The target is PTS sugar transporter subunit IIA from Eubacteriales.

Target sequence: MGAAILTYFVGFEDMEKKAESEESIKIEKGSIRITSPVEGEAIKLENVKDEVFSSEAMGKGVAVIPTTGEVLAPEDCTVSVIFPTKHAIGLTLDSGIELLIHIGMNTVDLNGEFFEQHVQAGMHVTKGTKIVSFDKEAIEKAGYDVTVPVVVSNSNLFKSIETISNGHVDENIEVICVEIK

Starting minibinder: MRRREERRRRLKAILFILKIFRFRMEQIYFRFENGDLDEDEAEEKFDKVWDLFYSDPSFFEYLSDDPERQSDSFKSDIEFFQDLIEAVEEELEQ

The two are predicted to dock like this:
């Protein structure tokens, strides 16, 4: 029975800082916070005028009434799909969260008019990368609601999903909090 | 990069695509039930969803044979995509 003297005190100060950071991380270990991919006014999904989104059949999340015409990566992620009409985007976040971003209501009927793709499906992108842009004013003038649901399409894999912001949101404002099982 | 990881990424992309197609059909169906669309308008919109699905072979190369368009069966079209979604979800769990 001998004391182990090969214990390197590497990072005891790091461990003390990690203990404080781990306390914050322990509070956050079971949760991931997602900022808005669209700048605008956040509203509850239940208030979206579309029964499929408002019933959460596509997943839990928020919707944004956009003030700009850009969809930005909310964190480092893989662009899993950009629909051929460019109105719907599937992201797989590095955390494993799958995010569906749907630009407008019934906007598939525009057949890609007023949308521009800036990245390709399959690419890994960093936070803030422009994925798709859309001409908000032209879409509204064509008679379409431009509200953008942002939903966690694999919601069933997580312990809970809550919205944590109302009002004006942008790439710096958290809108979804996912608690990991 | 392993072939197993590539297959999982492709299956996830297919899953997103299937959910979007099912969603669009559900959306059309609710508008039909609510009286916002008549049957002819709803059928036309369902036909456009099938046209879009067939416009890109990557949507169905992995999946079974061509989906059959049911002329008067909105629910069967939705159910077809739901069944494919469930099959892909089960495969991802393996």
């Amino acid at each position: 029975m001998g004391a182990a003297i090969l214990t390197y005190f590497v990072g005891f100060e790091d461990m003390e800082k990690k203990a404080e950071s781990e306390e914050s991380i322990k509070i956050e270990k079971g949760s991931i916070r997602i900022t808005s991919p669209v700048e605008g006014e956040a509203i509850k999904l239940e208030n979206v005028k579309d029964e499929v989104f408002s019933s959460e059949a596509m997943g839990k999340g928020v919707a944004v009434i956009p003030t700009t015409g850009e969809v930005l990566a909310p964190e480092d992620c893989t662009v899993s799909v950009i629909f051929p009409t460019k109105h719907a985007i599937g992201l797989t976040l590095d955390s494993g969260i799958e995010l569906l971003i749907h630009i407008g209501m019934n906007t598939v009927d525009l057949n890609g008019e007023f949308f521009e793709q800036h990245v390709q499906a399959g690419m890994h992108v960093t936070k803030g990368t422009k994925i798709v842009s859309f001409d908000k004013e032209a879409i509204e003038k064509a008679g379409y609601d431009v509200t953008v649901p942002v939903v966690v399409s694999n919601s069933n894999l997580f312990k809970s999903i809550e919205t944590i912001s109302n009002g004006h949101v942008d790439e710096n404002i958290e809108v979804i909090c996912v608690e990991i099982k | 990069m392993r072939r197993r990881e590539e297959r999982r990424r492709r299956l996830k992309a297919i899953l997103f695509i299937l959910k979007i197609f099912r969603f669009r059909m559900e959306q059309i169906y609710f508008r039909f039930e609510n009286g916002d669309l008549d049957e002819d308008e709803a059928e036309e919109k369902f036909d456009k969803v099938w046209d879009l699905f067939y416009s890109d072979p990557s949507f169905f190369e992995y999946l079974s044979d061509d989906p059959e368009r049911q002329s008067d069966s909105f629910k069967s079209d939705i159910e077809f995509f739901q069944d494919l979604i469930e099959a892909v979800e089960e495969e991802l769990e393996q």

Every structure and binding outcome described here was computed, not measured.

The first trial changed the binder's phenylalanine 16 to threonine and isoleucine 20 to phenylalanine, both in helix 1. The variant was predicted to bind more weakly. Phe16 had covered a largely nonpolar patch on the target's strands, including Val81, Gly90, Leu91 and Leu100, which a small threonine could hardly fill. The binder settled into a different pose, with its new Phe20 keeping target Phe83 but trading Ala88 and Leu100 for Val52, Phe53, Met58 and His102. The starting design remained the parent.

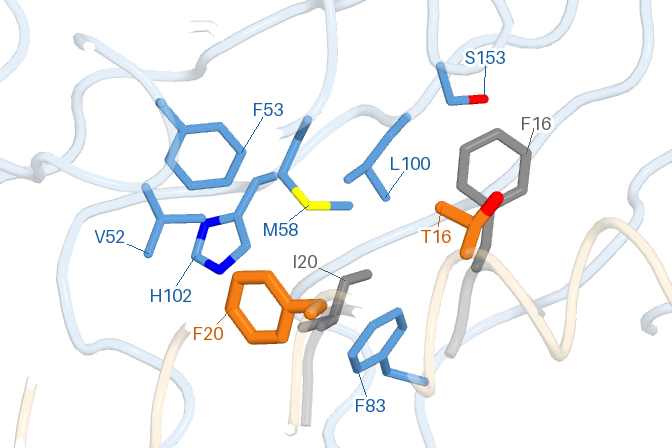
Phenylalanine 16 to threonine and isoleucine 20 to phenylalanine near target Phe53, Phe83 and Leu100, with old side chains in gray, new ones in orange and target residues in blue. In every panel, a dashed line is a polar contact in that particular model; the text counts only contacts that most of the models share.

Trial 2 changed phenylalanine 23 to asparagine and phenylalanine 30 to tyrosine. Predicted binding was greatly reduced, and the pair was dropped. No reliable pose emerged, so only the old contacts offered clues. Binder Phe23 had rested against target Val52, Phe53, Met58 and His102, a greasy site that probably suited asparagine poorly, while binder Phe30 had lain against target Glu51 and Val52.

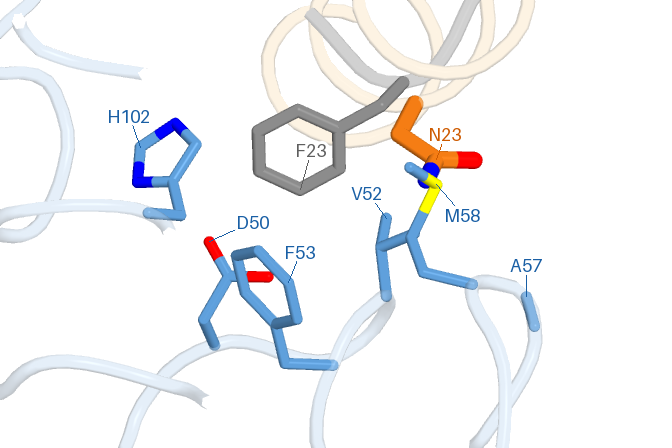
Phenylalanine 23 to asparagine, overlaid on the parent's pose near target Val52, Phe53, Met58 and His102.

In trial 3, arginine 9 to glutamine came with phenylalanine 30 to histidine. This design was expected to be a stronger binder and became the parent. Position 9 went from having no consistent partner to brushing target Thr78, and His30 touched target Glu51 and Val52 more lightly than the phenylalanine had. The pose shifted, but these faint contacts did not explain the gain.

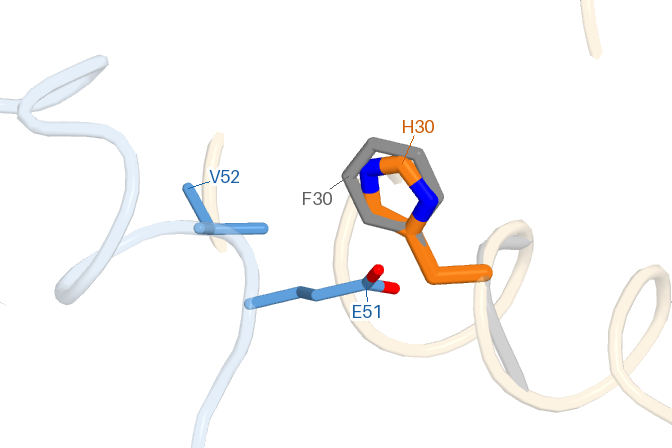
Phenylalanine 30 to histidine beside target Glu51 and Val52.

Trial 4 combined arginine 10 to tyrosine with leucine 52 to valine. The variant was predicted to bind far more weakly and was discarded. It could not be placed on the target with confidence. Binder Arg10 had made no lasting contact, whereas Leu52, in helix 2, had leaned on target Phe83. A shorter valine may have fallen short of that ring, or supported the helix less well.

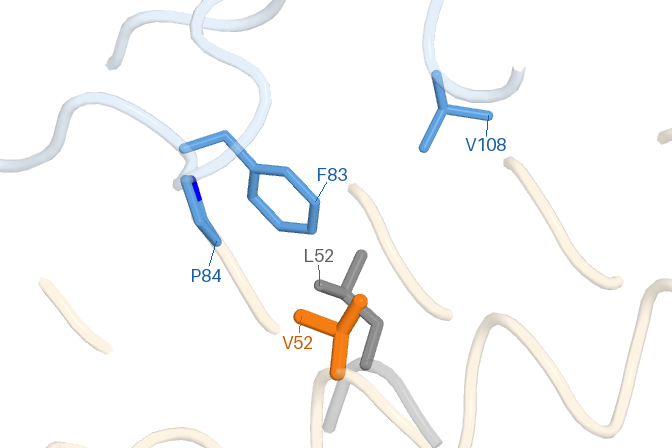
Leucine 52 to valine, overlaid on the parent's pose near target Phe83 and Pro84.

Trial 5 changed isoleucine 20 to threonine and tryptophan 50 to leucine. Predicted binding was sharply reduced, so the parent stayed. The prediction gave no dependable pose. Threonine put a smaller, polar side chain where binder Ile20 had fitted among target Phe83, Ala88 and Leu100. Trp50, in helix 2, had no regular target partner, but losing so large a residue could have disturbed the binder's own fold.

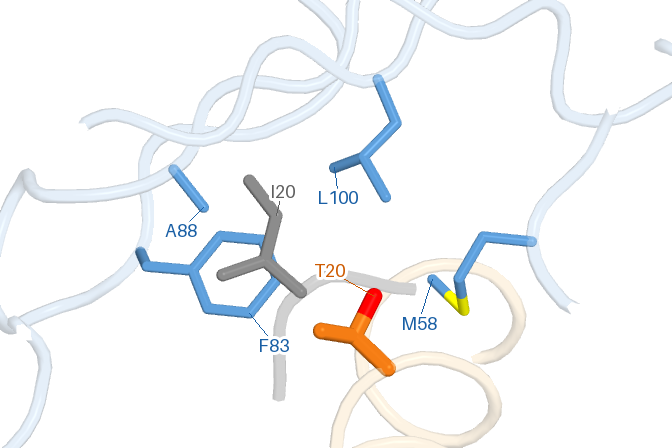
Isoleucine 20 to threonine near target Phe83, Ala88 and Leu100.

Trial 6 paired isoleucine 20 to leucine with leucine 63 to isoleucine. The result was expected to be a much weaker binder and was not kept. Leu20 still met target Phe83, Ala88 and Leu100, but the pose moved: binder Phe16 lost target Leu100, and binder Phe59 lost target Pro84. Position 63, in a loop, gave up only a glancing contact near the target's N-terminus. Leucine's different branching may have altered how helix 1 sat.

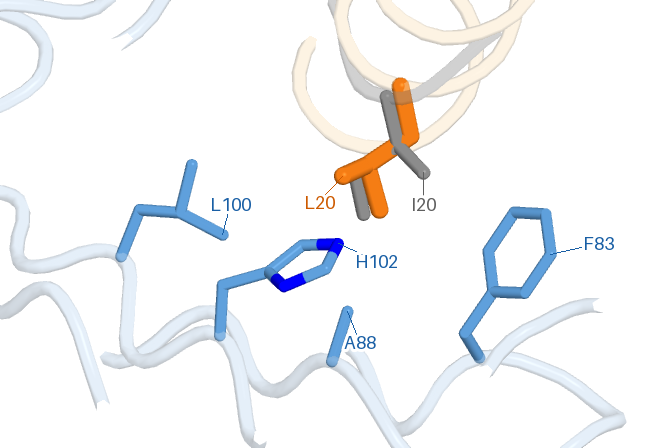
Isoleucine 20 to leucine among target Phe83, Ala88, Leu100 and His102.

In trial 7, the edits were lysine 12 to arginine and arginine 24 to aspartate. Predicted binding was improved, and both were carried forward. Arg12 formed a salt bridge with target Glu98, which the lysine had only grazed. Position 24 gave up a hydrogen bond to target Asn106 and a salt bridge with Asp109, while staying against Val108. Instead, the aspartate hydrogen-bonded to target His87 and His102, plausibly a good match for a short carboxylate. Binder Gln27 also reached the backbone of target Asn106. Either edit could have driven the gain.

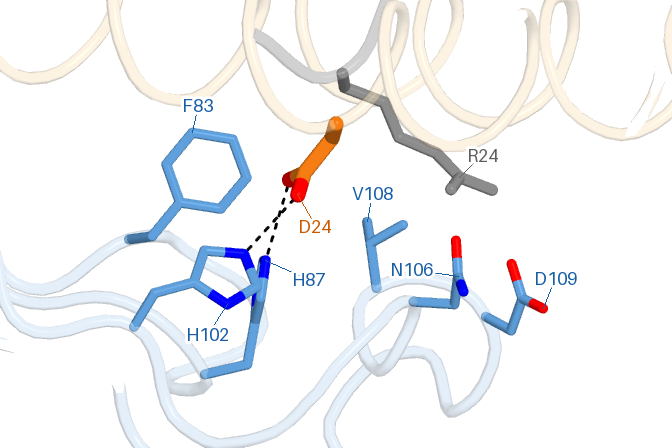
Arginine 24 to aspartate near target His87, His102, Asn106 and Asp109.

Trial 8 changed glutamate 26 to aspartate and arginine 31 to lysine. Predicted binding was about the same, and the parent was retained. Asp26 kept the contact with target Val52. Lys31 stayed against target Asn106 but lacked the arginine's hydrogen bond to it and its salt bridge with Asp109, suggesting that those bonds added little.

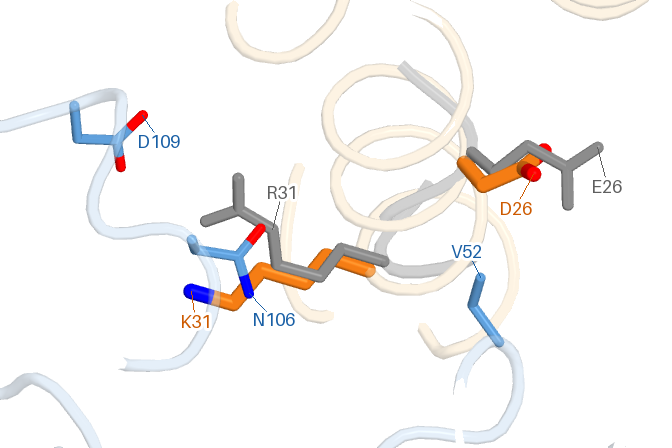
Arginine 31 to lysine and glutamate 26 to aspartate near target Val52, Asn106 and Asp109.

Trial 9 returned to isoleucine 20 to leucine, now with glutamine 27 to threonine. This variant was predicted to bind much more weakly and was set aside. Threonine, a shorter residue, lost Gln27's hydrogen bonds to target Asp50 and the Asn106 backbone. Leu20 kept the isoleucine's neighbours, but binder Phe16 slipped off target Leu91, and binder Lys19 lost target Met58 and the Ser153 backbone. A second large drop cast suspicion on leucine at 20, though it was never tested alone.

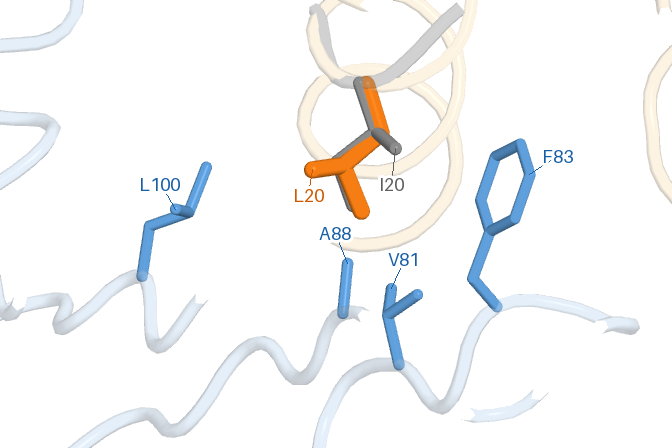
Isoleucine 20 to leucine near target Val81, Phe83, Ala88 and Leu100.

Trial 10 introduced arginine 22 to isoleucine and histidine 30 to arginine. The design was expected to be a weaker binder, leaving the parent in place. Locally both edits looked useful: Ile22 made firmer contact with target Met58, and Arg30 added a salt bridge with target Glu51. As the pose shifted, however, binder Phe21 lost target Phe83 and binder Phe23 lost target Met58, which may have outweighed the additions.

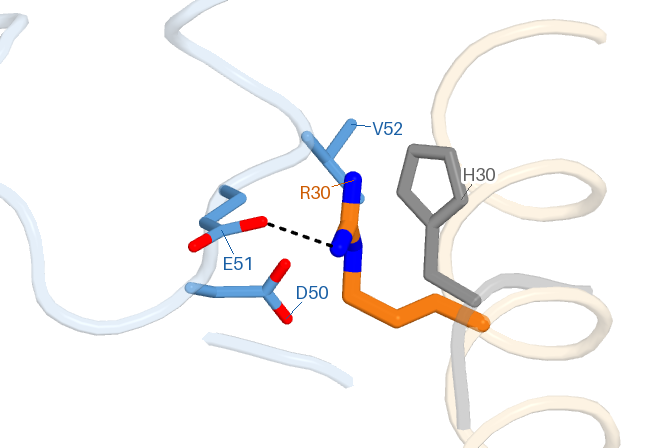
Histidine 30 to arginine near target Asp50, Glu51 and Val52.

With alanine 13 to glutamine and lysine 19 to glutamine in trial 11, predicted binding was essentially unchanged, and neither edit was adopted. Gln13 reached further than alanine, lying against target Ser80 and Val81 and hydrogen-bonding to the Ser80 backbone. Gln19 lost the lysine's contact with target Met58 and its hydrogen bond to the Ser153 backbone. The two effects may have cancelled.

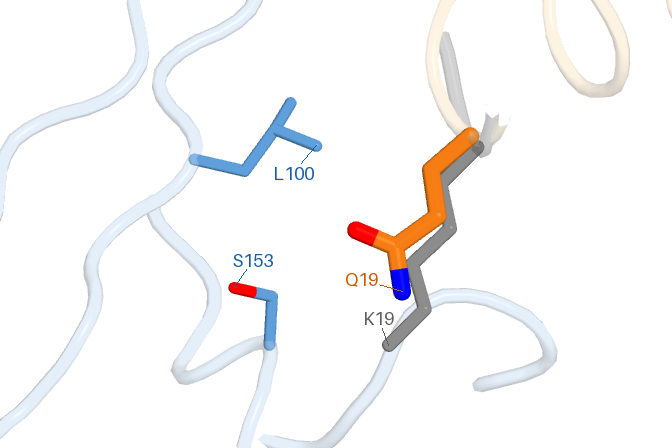
Lysine 19 to glutamine near target Leu100 and Ser153.

Trial 12 changed arginine 12 to asparagine and arginine 31 to histidine. Predicted binding was reduced, so the parent stood. The salt bridges with target Glu98 and Asp109 both disappeared, although His31 kept a hydrogen bond to target Asn106. The pose also moved, and the contacts alone could not establish what caused the drop.

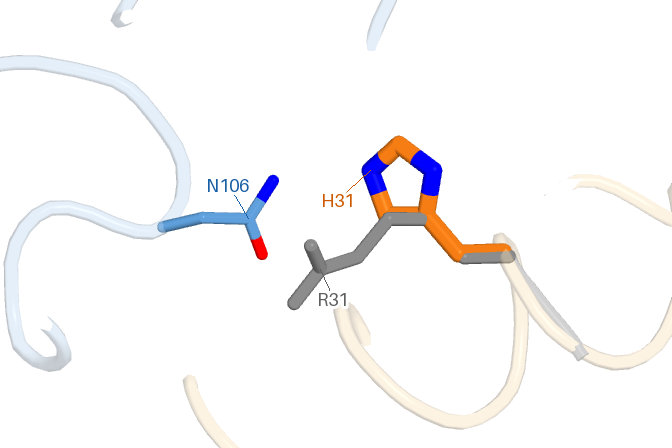
Arginine 31 to histidine beside target Asn106.

In trial 13, isoleucine 28 to phenylalanine accompanied arginine 31 to glutamine. The variant was expected to be a far weaker binder and was rejected. Ile28 had only skimmed target Asn106, whereas Phe28 pressed against Asn106, Val108 and Asp109. Gln31 lost the arginine's polar bonds and scarcely reached target Asn106. The bulky ring may have crowded this mostly polar edge of the site.

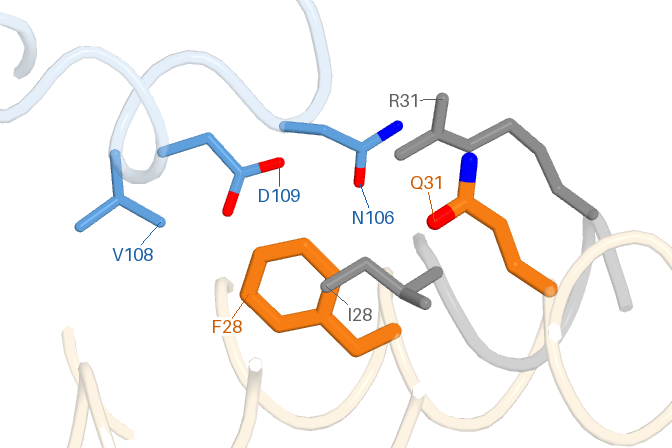
Isoleucine 28 to phenylalanine and arginine 31 to glutamine near target Asn106, Val108 and Asp109.

Trial 14 changed phenylalanine 16 to glutamate and phenylalanine 21 to methionine. The design was predicted to bind more weakly and was not carried forward. Met21 preserved the contact with target Phe83. Glu16 gained a hydrogen bond to target Ser153, but abandoned the nonpolar strand patch and put a negative charge near target Glu98. As with threonine, losing the ring at 16 was a likely cost.

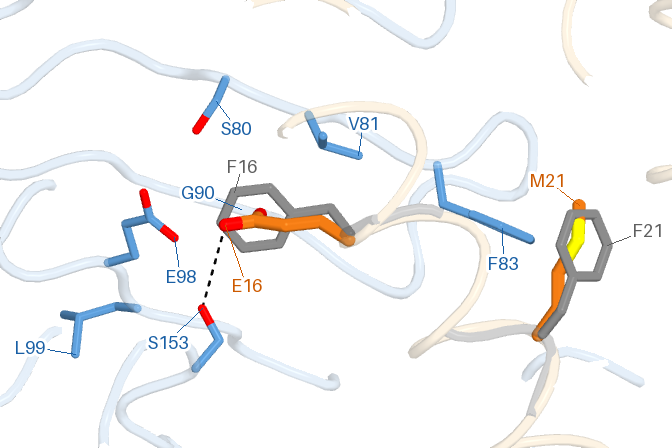
Phenylalanine 16 to glutamate and phenylalanine 21 to methionine near target Val81, Phe83, Glu98 and Ser153.

Trial 15 combined arginine 12 to proline with arginine 31 to glutamine. Predicted binding hardly changed, and the parent was kept. Both salt bridges, to target Glu98 and Asp109, were again absent, while Gln31 lay against target Asn106 and binder Ile17 gained target Phe83. Losing those bridges was therefore an insufficient explanation for trial 12, and Phe28 became the likelier culprit in trial 13. The contacts did not show why helix 1 tolerated a proline.

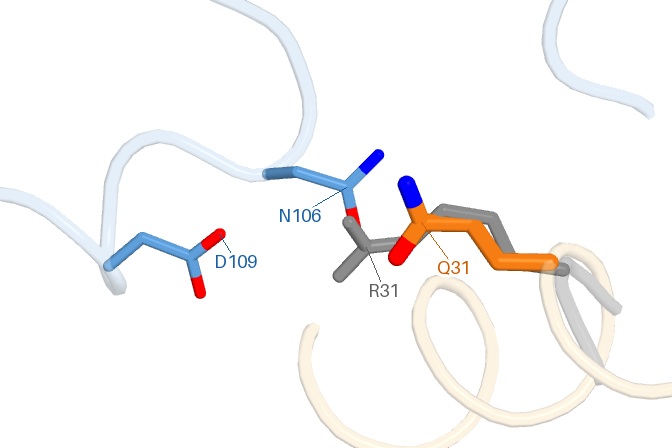
Arginine 31 to glutamine near target Asn106 and Asp109.

Trial 16 changed arginine 22 to methionine and histidine 30 to tyrosine. The variant was predicted to bind about as tightly as the parent, which stayed. Met22 settled against target Met58, and Tyr30 extended the histidine's contact from target Glu51 to Val52. The added contact brought no evident benefit, and this tolerance of tyrosine pointed toward Asn23 as the problem in trial 2.

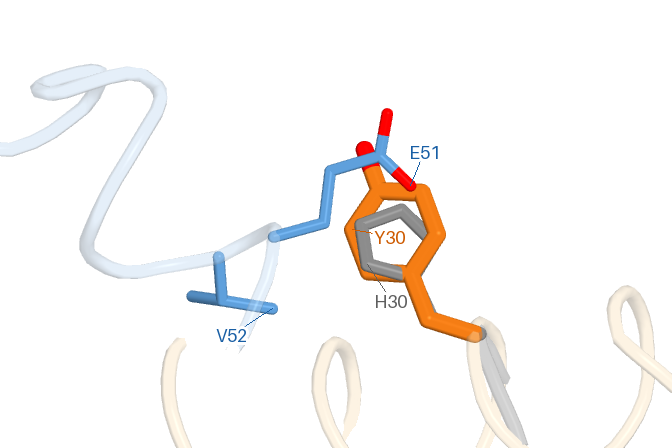
Histidine 30 to tyrosine beside target Glu51 and Val52.

In trial 17, the edits were phenylalanine 23 to leucine and glutamate 26 to methionine. This design was predicted to bind more tightly and became the parent. Leu23 kept target Phe53, Met58 and His102 while exchanging Val52 for Leu100. Met26 still met target Val52, now with a nonpolar side chain in place of a charged one, and binder Gln27 reached that valine too. A better hydrophobic fit was a plausible reason, though neither edit was isolated.

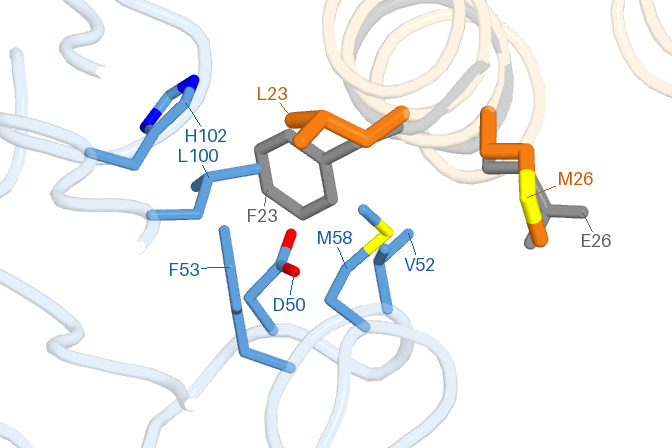
Phenylalanine 23 to leucine and glutamate 26 to methionine near target Val52, Phe53, Met58, Leu100 and His102.

That design was the best overall, with a confidently modelled interface, and was expected to be a much stronger binder than the start. It carried Gln9, Arg12, Leu23, Asp24, Met26 and His30.

Final sequence: MRRREERRQRLRAILFILKIFRLDMMQIYHRFENGDLDEDEAEEKFDKVWDLFYSDPSFFEYLSDDPERQSDSFKSDIEFFQDLIEAVEEELEQ

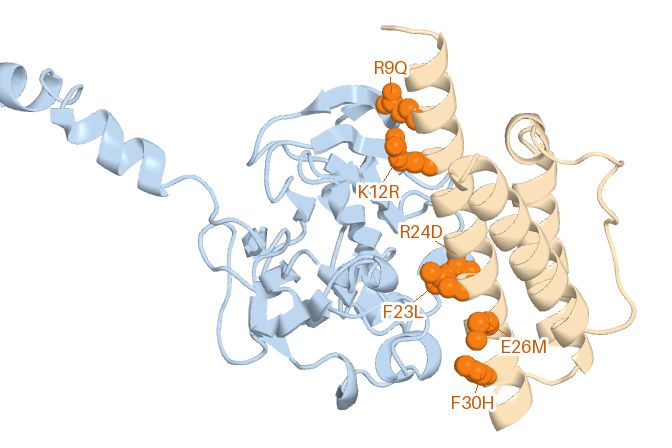
The final complex, with the target in pale blue, the binder in pale orange and side chains that differ from the start as orange spheres.

The predictions favored a binder with a hydrophobic face on helix 1: Phe16 over the target's strand patch, Ile20 among target Phe83, Ala88 and Leu100, Leu23 against target Phe53 and Met58, and Met26 beside target Val52. Next to these, they favored a short acidic residue at 24 for target His87 and His102, and a glutamine at 27 spanning target Asp50 and Asn106. Helix 2 added support through Lys45, Val49 and Leu52, while the salt bridges from binder positions 12 and 31 appeared dispensable.

Because edits always came in pairs, the warnings were inferences too. The predictions argued against polar residues at binder positions 16 and 23, any of the replacements tried for Ile20, shortening Gln27 or Leu52, and a bulky ring at 28. Extra contacts at 22 and 30 did not improve predicted binding, so preserving the fit of the hydrophobic centre appeared to matter more than adding to its edges.